Substitutions in an antibody Fv against ApaG

An arginine on a loop of ApaG, from Nitrosomonas europaea, meets both chains of the starting antibody. The site around it spans several strands, their adjoining loops and a short helix.

Target sequence: MENERKYSIKVEVRTIYLPDQSDPEAERYVFAYTITINNTGSVASQLVSRHWIITSGDGVTREVRGLGVVGEQPLLKPGETFEYTSGTAISSIAGSMKGSYQMVAEDGFHFSVEIPEFILSVPRVLH

Starting Fv: VH: QITLKESGPTLVKPTQTLTLTCTVSGFSLPIYEDHWIRQPPGKALEWLGVINHNGNKLYNAAFMSRLTITKDNSKNQVVLTMNNMDPVDTATYYCAREVSGIGGLEYWGQGTLVTVSS VL: DIQMTQSPSSLSASVGDRVTITCKASQDISRSLAWYQQKPGKAPKLLIYDADRRYTGVPDRFSGSGYGTDFTFTISSLQPEDIATYFCQQGYDDAFTFGQGTKLEIK

A model of the two together, with the target as the first chain:
Amino acid sequence: MENERKYSIKVEVRTIYLPDQSDPEAERYVFAYTITINNTGSVASQLVSRHWIITSGDGVTREVRGLGVVGEQPLLKPGETFEYTSGTAISSIAGSMKGSYQMVAEDGFHFSVEIPEFILSVPRVLH
Amino acid sequence: QITLKESGPTLVKPTQTLTLTCTVSGFSLPIYEDHWIRQPPGKALEWLGVINHNGNKLYNAAFMSRLTITKDNSKNQVVLTMNNMDPVDTATYYCAREVSGIGGLEYWGQGTLVTVSS
Amino acid sequence: DIQMTQSPSSLSASVGDRVTITCKASQDISRSLAWYQQKPGKAPKLLIYDADRRYTGVPDRFSGSGYGTDFTFTISSLQPEDIATYFCQQGYDDAFTFGQGTKLEIK
């Protein structure tokens, strides 16, 4: 019963620092992030748009809005998973991202999926 | 080093199909997106379309009826096909590469002149 | 369809002058705005991304600012090698749109 939510999307994130695409001298640190989106609800739902808030460790915050993800607006049937990778750049060796996806269920209901804050961090090389 | 190079230069006749190949050297990462842009002589840049690393495409609405972008990962090539060419399509054509989600074209080919005349 | 309106279409300035170019979007594009330099006969070069971030290797005399619909590109002290056409470009909806360009000449 508690697992029978009608509109339920689970989001998992993993990140990697891309040193070859970065330029620390120019304060440009590029990361790839891979998002796994799983429809844990009972109604098919389409991802319509994304909204990101990106914060660099120096306090600079950026907002990004756009339609779909990687050129797609995936329709996820119950139990289906969609995975994609995209990139971002921040001005410090550490920062974070958080945001949301705007979804439309097949029954016409609009809902938002929150993506909890996740960390972007340059791995340190010691000694 | 990532480099991009368009095939050509190319002379085509009106109504013919243009095919341009962009060869990408260096490497491929799963976060790059490849764009085609053109520039008529003395005029502004005009975005034509994009293909991402998954093969998904988006085209400028003004060209979508006659435009196709494809990718051959085994040859590191991105191919533009444009049907029914007209003299107004005479331009320098560029391929360019973006890091996905950044919104800026970091790498550009040198451009190739396409002339459409009888 | 997001339209980008750039002004002025051309300008002439002296070495050492401060140069300002503006770009207006037909809708809110947040910070999704890039600036390019194109020298005659060459491909464009990315100068500024995310409205105010200088790309790798770009001299600090080049800067950008703005959010939403109104954006400004500035050359703080014009150099002879800055003769070029400058373009803005929105990247908000993944279907890129360029401004019409600003031709910059040195008097």

Every structure here, like every gain, loss or tie, is a computational estimate rather than a measurement. Binder residues are marked HC (heavy chain) or LC (light chain) and numbered sequentially along each chain; unmarked residues belong to the target. Each trial is compared with the parent, the best design up to that point.

At the start, the loop arginine, R28, touches HC E106, LC Y49 and LC Y55. CDR-H1 lies against Q21, CDR-H2 reaches V70 and E72, and CDR-L2 surrounds R62.

Trial 1. LC Y55D, in CDR-L2, is superior by the score and is carried forward. The tyrosine rests against R28, whereas the aspartate forms a salt bridge with it, so charge pairing probably helps. The pose also shifts: HC Y32 loses its hydrogen bond to Q21, the HC I31 backbone gains one, and LC R53 pairs with E27. The benefit may therefore extend beyond the one bridge.

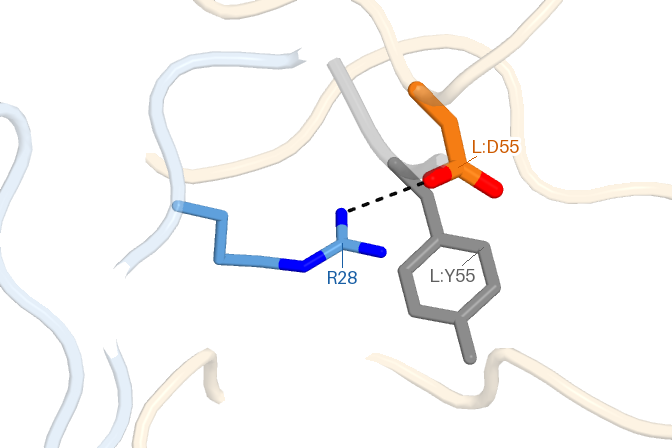
LC Y55D beside R28, with the old side chain gray, the new one orange and the target blue. Only one of the repeated predictions is pictured each time, with dashes for its possible hydrogen bonds; the text follows the consensus of the predictions, so the two can differ.

Trial 2. HC I102V, in CDR-H3, is far inferior by the score. The isoleucine only grazes R28 and A89, yet with valine, one carbon smaller, the complex cannot be placed reliably. Such light contacts do not explain so large a drop.

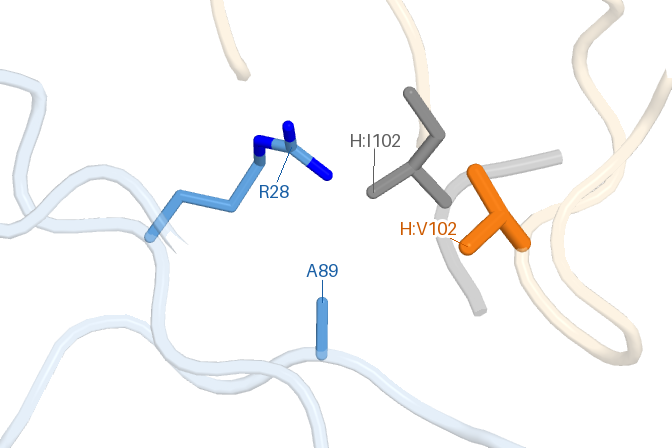
HC I102V with target R28 and A89.

Trial 3. The CDR-H2 substitution HC N52G is inferior to the parent. The asparagine brushes V70, while glycine makes no lasting contact. Light-chain contacts with E27, R28 and V64 also disappear, suggesting that a more flexible loop affects how the whole Fv sits.

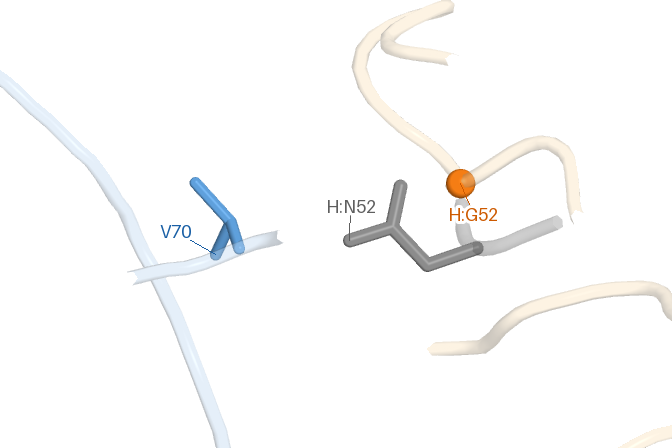
HC N52G near target V70.

Trial 4. With HC P30L in CDR-H1, the design is far inferior. The proline lies against L18, and the leucine variant has no dependable pose. Proline restricts the backbone and may hold this loop in a shape that fits the target.

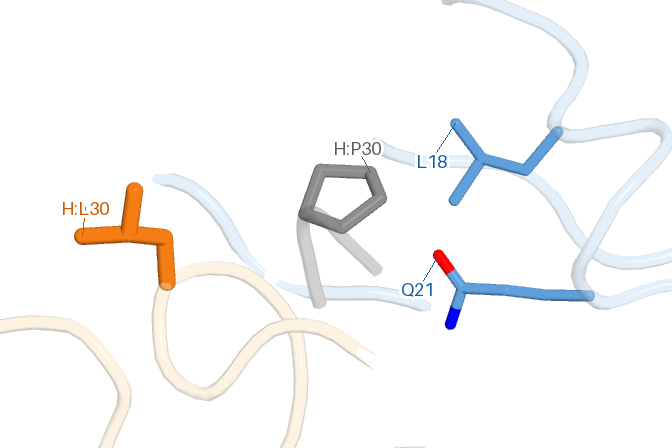
HC P30L laid onto the parent's pose, with L18 and Q21.

Trial 5. HC I102M is inferior by a wide margin. Methionine presses on R28 more fully than isoleucine does, but the pose moves. HC I31 loses its contacts with Q21 and A32, and HC H53 loses its hydrogen bond to T85. Since both a shorter and a longer side chain fare badly, the position seems to depend on isoleucine's particular shape.

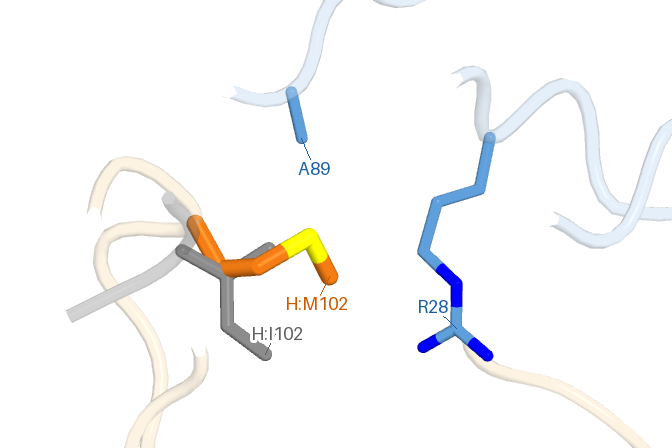
HC I102M beside target R28 and A89.

Trial 6. By the score, HC H53L in CDR-H2 is far inferior. The histidine hydrogen-bonds to the T85 backbone; leucine has no polar group to do so and keeps no steady contact. The bridge from LC R53 to E27 also goes. Added packing of HC N56 on E72 apparently cannot offset these polar losses.

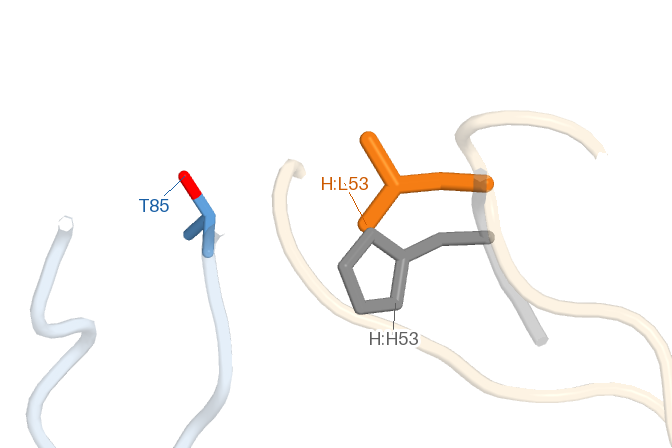
HC H53L with target T85.

Trial 7. HC G101F, in CDR-H3, is far superior by the score and becomes part of the parent. The glycine only skims R62, G87, T88 and A89. Phenylalanine settles onto G87 and T88, and HC L58 gains contact with G71. Because G87 has no side chain, it likely leaves an open patch of strand that a flat ring can cover.

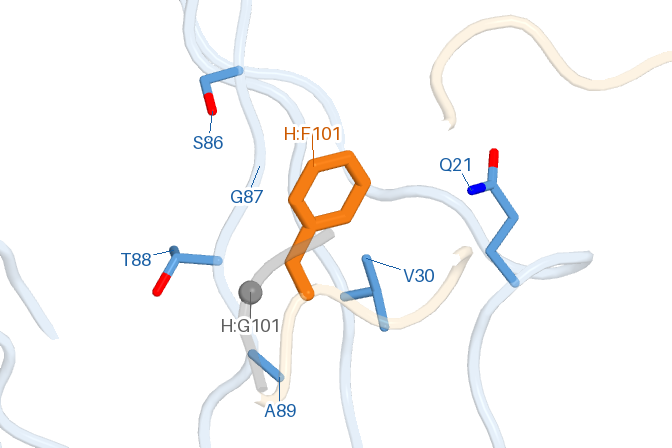
HC G101F with Q21, V30 and the stretch from S86 to A89.

Trial 8. Next door, HC S100G is far inferior to the new parent. The serine both hydrogen-bonds to R28 and rests against it, while glycine makes only glancing contacts. HC E106 gains a bridge to R28 and HC F101 spreads onto V30 and S86, but HC I31 loses its packing and HC H53 its bond to T85. The serine may keep CDR-H3 positioned so that the other heavy-chain loops can seat.

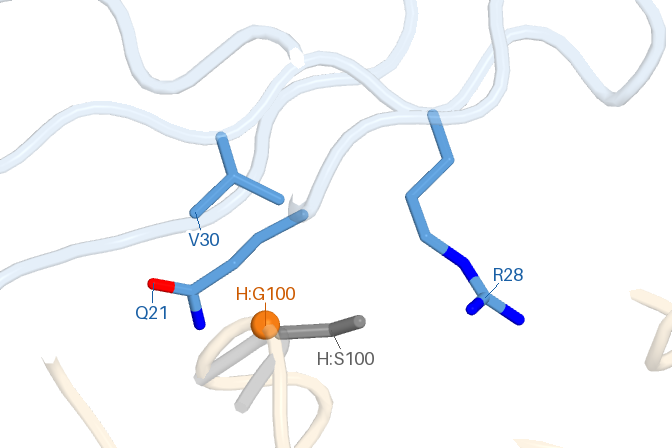
HC S100G among target Q21, R28 and V30.

Trial 9. HC N56R, in CDR-H2, is inferior by the score. The asparagine touches V70 and hydrogen-bonds to E72. Arginine keeps V70, forms a salt bridge with E72, and reaches F82 and the E83 backbone. Meanwhile the bond from HC H53 to T85 is lost, which may outweigh those additions.

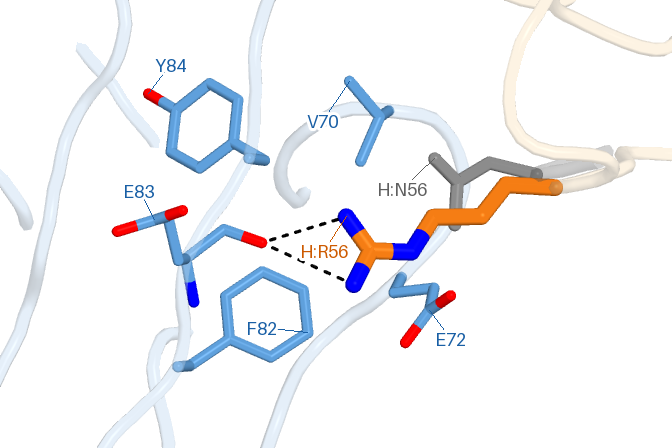
HC N56R with target V70, E72, F82, E83 and Y84.

Trial 10. The pair HC N54Q/F101G is inferior. In CDR-H2, glutamine reaches the T85 backbone, where asparagine has no steady contact. In CDR-H3, the ring's packing on G87 and T88 is gone, as are two of that loop's contacts with R28. Given trial 7, removing the ring is the likely cost, but the glutamine's own effect is not isolated.

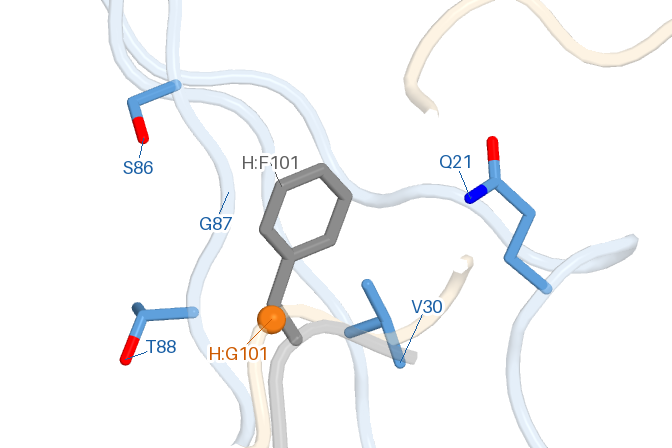
HC F101G with target Q21, V30, S86, G87 and T88.

Trial 11. In CDR-L3, LC Y92F is inferior to the parent. Both rings lie along E63, V64 and R65, but phenylalanine lacks the hydrogen bond to the R65 backbone, and LC S30 loses its bond to the E63 backbone. With the packing preserved, the tyrosine hydroxyl appears to help align the light chain along this strand.

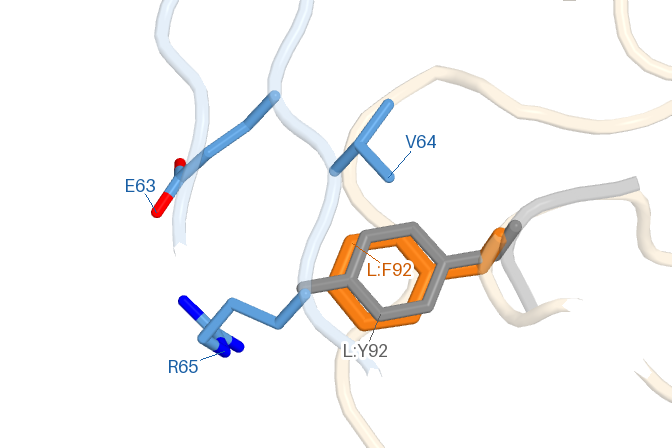
LC Y92F alongside target E63, V64 and R65.

Trial 12. HC I31Y/F101L is far inferior by the score. In CDR-H1, tyrosine retains the isoleucine's contacts with L18, Q21 and A32 and adds T85; in CDR-H3, leucine still covers G87 and T88. HC H53, however, loses its bond to T85. The tyrosine may crowd the histidine, or leucine may fit the strand less well than a ring, and this trial cannot separate the two.

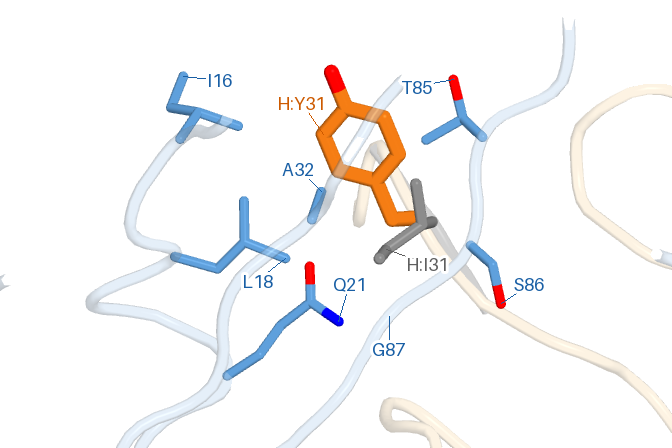
HC I31Y with target residues including L18, Q21, A32 and T85.

Trial 13. LC T56Y, in CDR-L2, is inferior. The threonine hydrogen-bonds to D23, whereas the much larger tyrosine only brushes D23 and E25. Either the missing bond or the added bulk beside this acidic loop could be responsible.

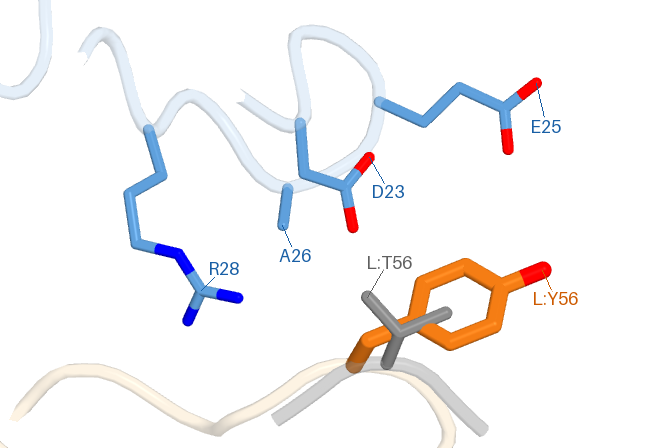
LC T56Y near target D23, E25, A26 and R28.

Trial 14. LC T56A is about level with the parent, which stays unchanged. Alanine also gives up the hydrogen bond and scarcely touches D23. That bond therefore seems dispensable, leaving bulk as the likelier problem with tyrosine.

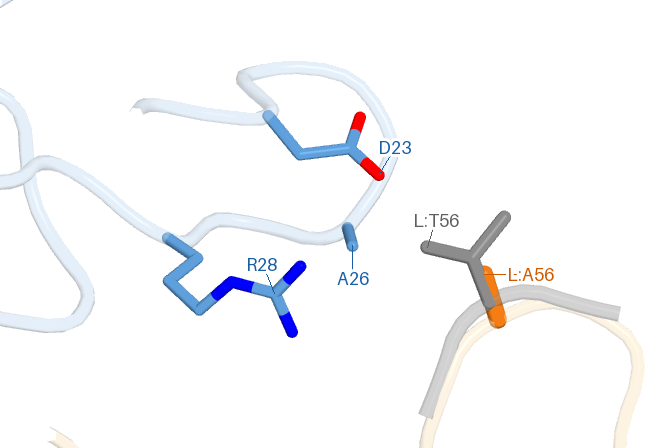
LC T56A near target D23, A26 and R28.

Trial 15. HC L29P/E33T, both in CDR-H1, is superior by the score, and the pair is kept. Proline rests on Q21 as leucine does, and neither glutamate nor threonine holds a target contact. The gains lie elsewhere: HC F27 meets D20 and Q21, and LC D94 bonds to the G71 backbone. A stiffer loop or the removal of a charge could be at work, so neither substitution takes the credit alone.

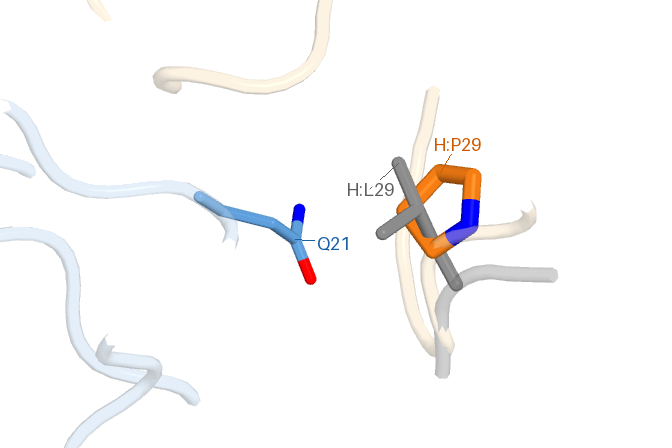
HC L29P beside target Q21.

Trial 16. HC N52W is roughly equivalent by the score and is not adopted. Tryptophan covers V70 and G71, whereas asparagine only grazes V70 and T85. In exchange, HC N56 swaps its packing on V70 for a backbone hydrogen bond, and HC L58 and LC D94 lose G71. The large ring seems mostly to replace contacts that its neighbours already supply.

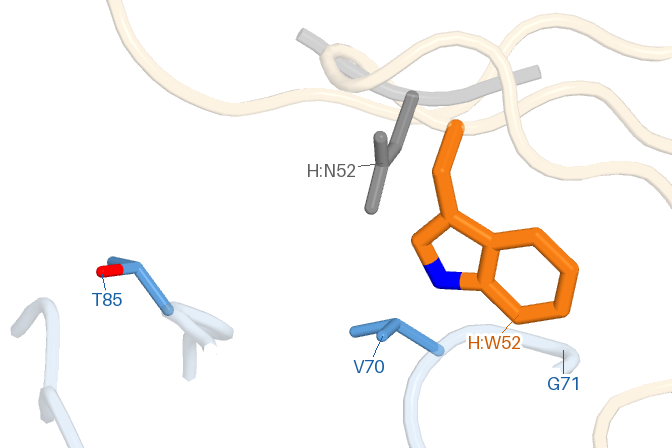
HC N52W with target V70, G71 and T85.

The best design carries HC L29P/E33T/G101F and LC Y55D. It is far superior to the start by the score, and its interface is predicted with confidence.

Final Fv: VH: QITLKESGPTLVKPTQTLTLTCTVSGFSPPIYTDHWIRQPPGKALEWLGVINHNGNKLYNAAFMSRLTITKDNSKNQVVLTMNNMDPVDTATYYCAREVSFIGGLEYWGQGTLVTVSS VL: DIQMTQSPSSLSASVGDRVTITCKASQDISRSLAWYQQKPGKAPKLLIYDADRRDTGVPDRFSGSGYGTDFTFTISSLQPEDIATYFCQQGYDDAFTFGQGTKLEIK

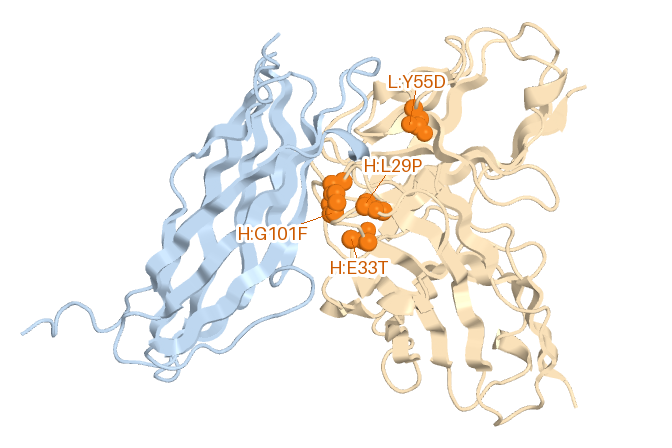
The final complex, with the target pale blue, the binder pale orange and side chains that differ from the start as orange spheres.

The predictions favor an aromatic ring at HC 101 over G87 and T88. Around R28 they favor an acid at LC 55, serine at HC 100 and isoleucine at HC 102. The target's exposed strand backbone suits side chains that can hydrogen-bond, namely HC H53 at T85 and LC Y92 at R65. Near L18 and Q21, the preferred CDR-H1 has proline at HC 30, with HC P29 and HC T33 supported only as a pair. LC D50 and LC D94 form modelled salt bridges with R62 and R50, respectively, though neither is varied here.

The same predictions argue against glycine at HC 52, HC 100 or HC 101, and against a bulky ring at LC 56, where alanine is tolerated. Larger side chains deserve caution when their new contacts come at the expense of existing ones: every variant that loses the bond from HC H53 to T85 is inferior, whatever it gains elsewhere.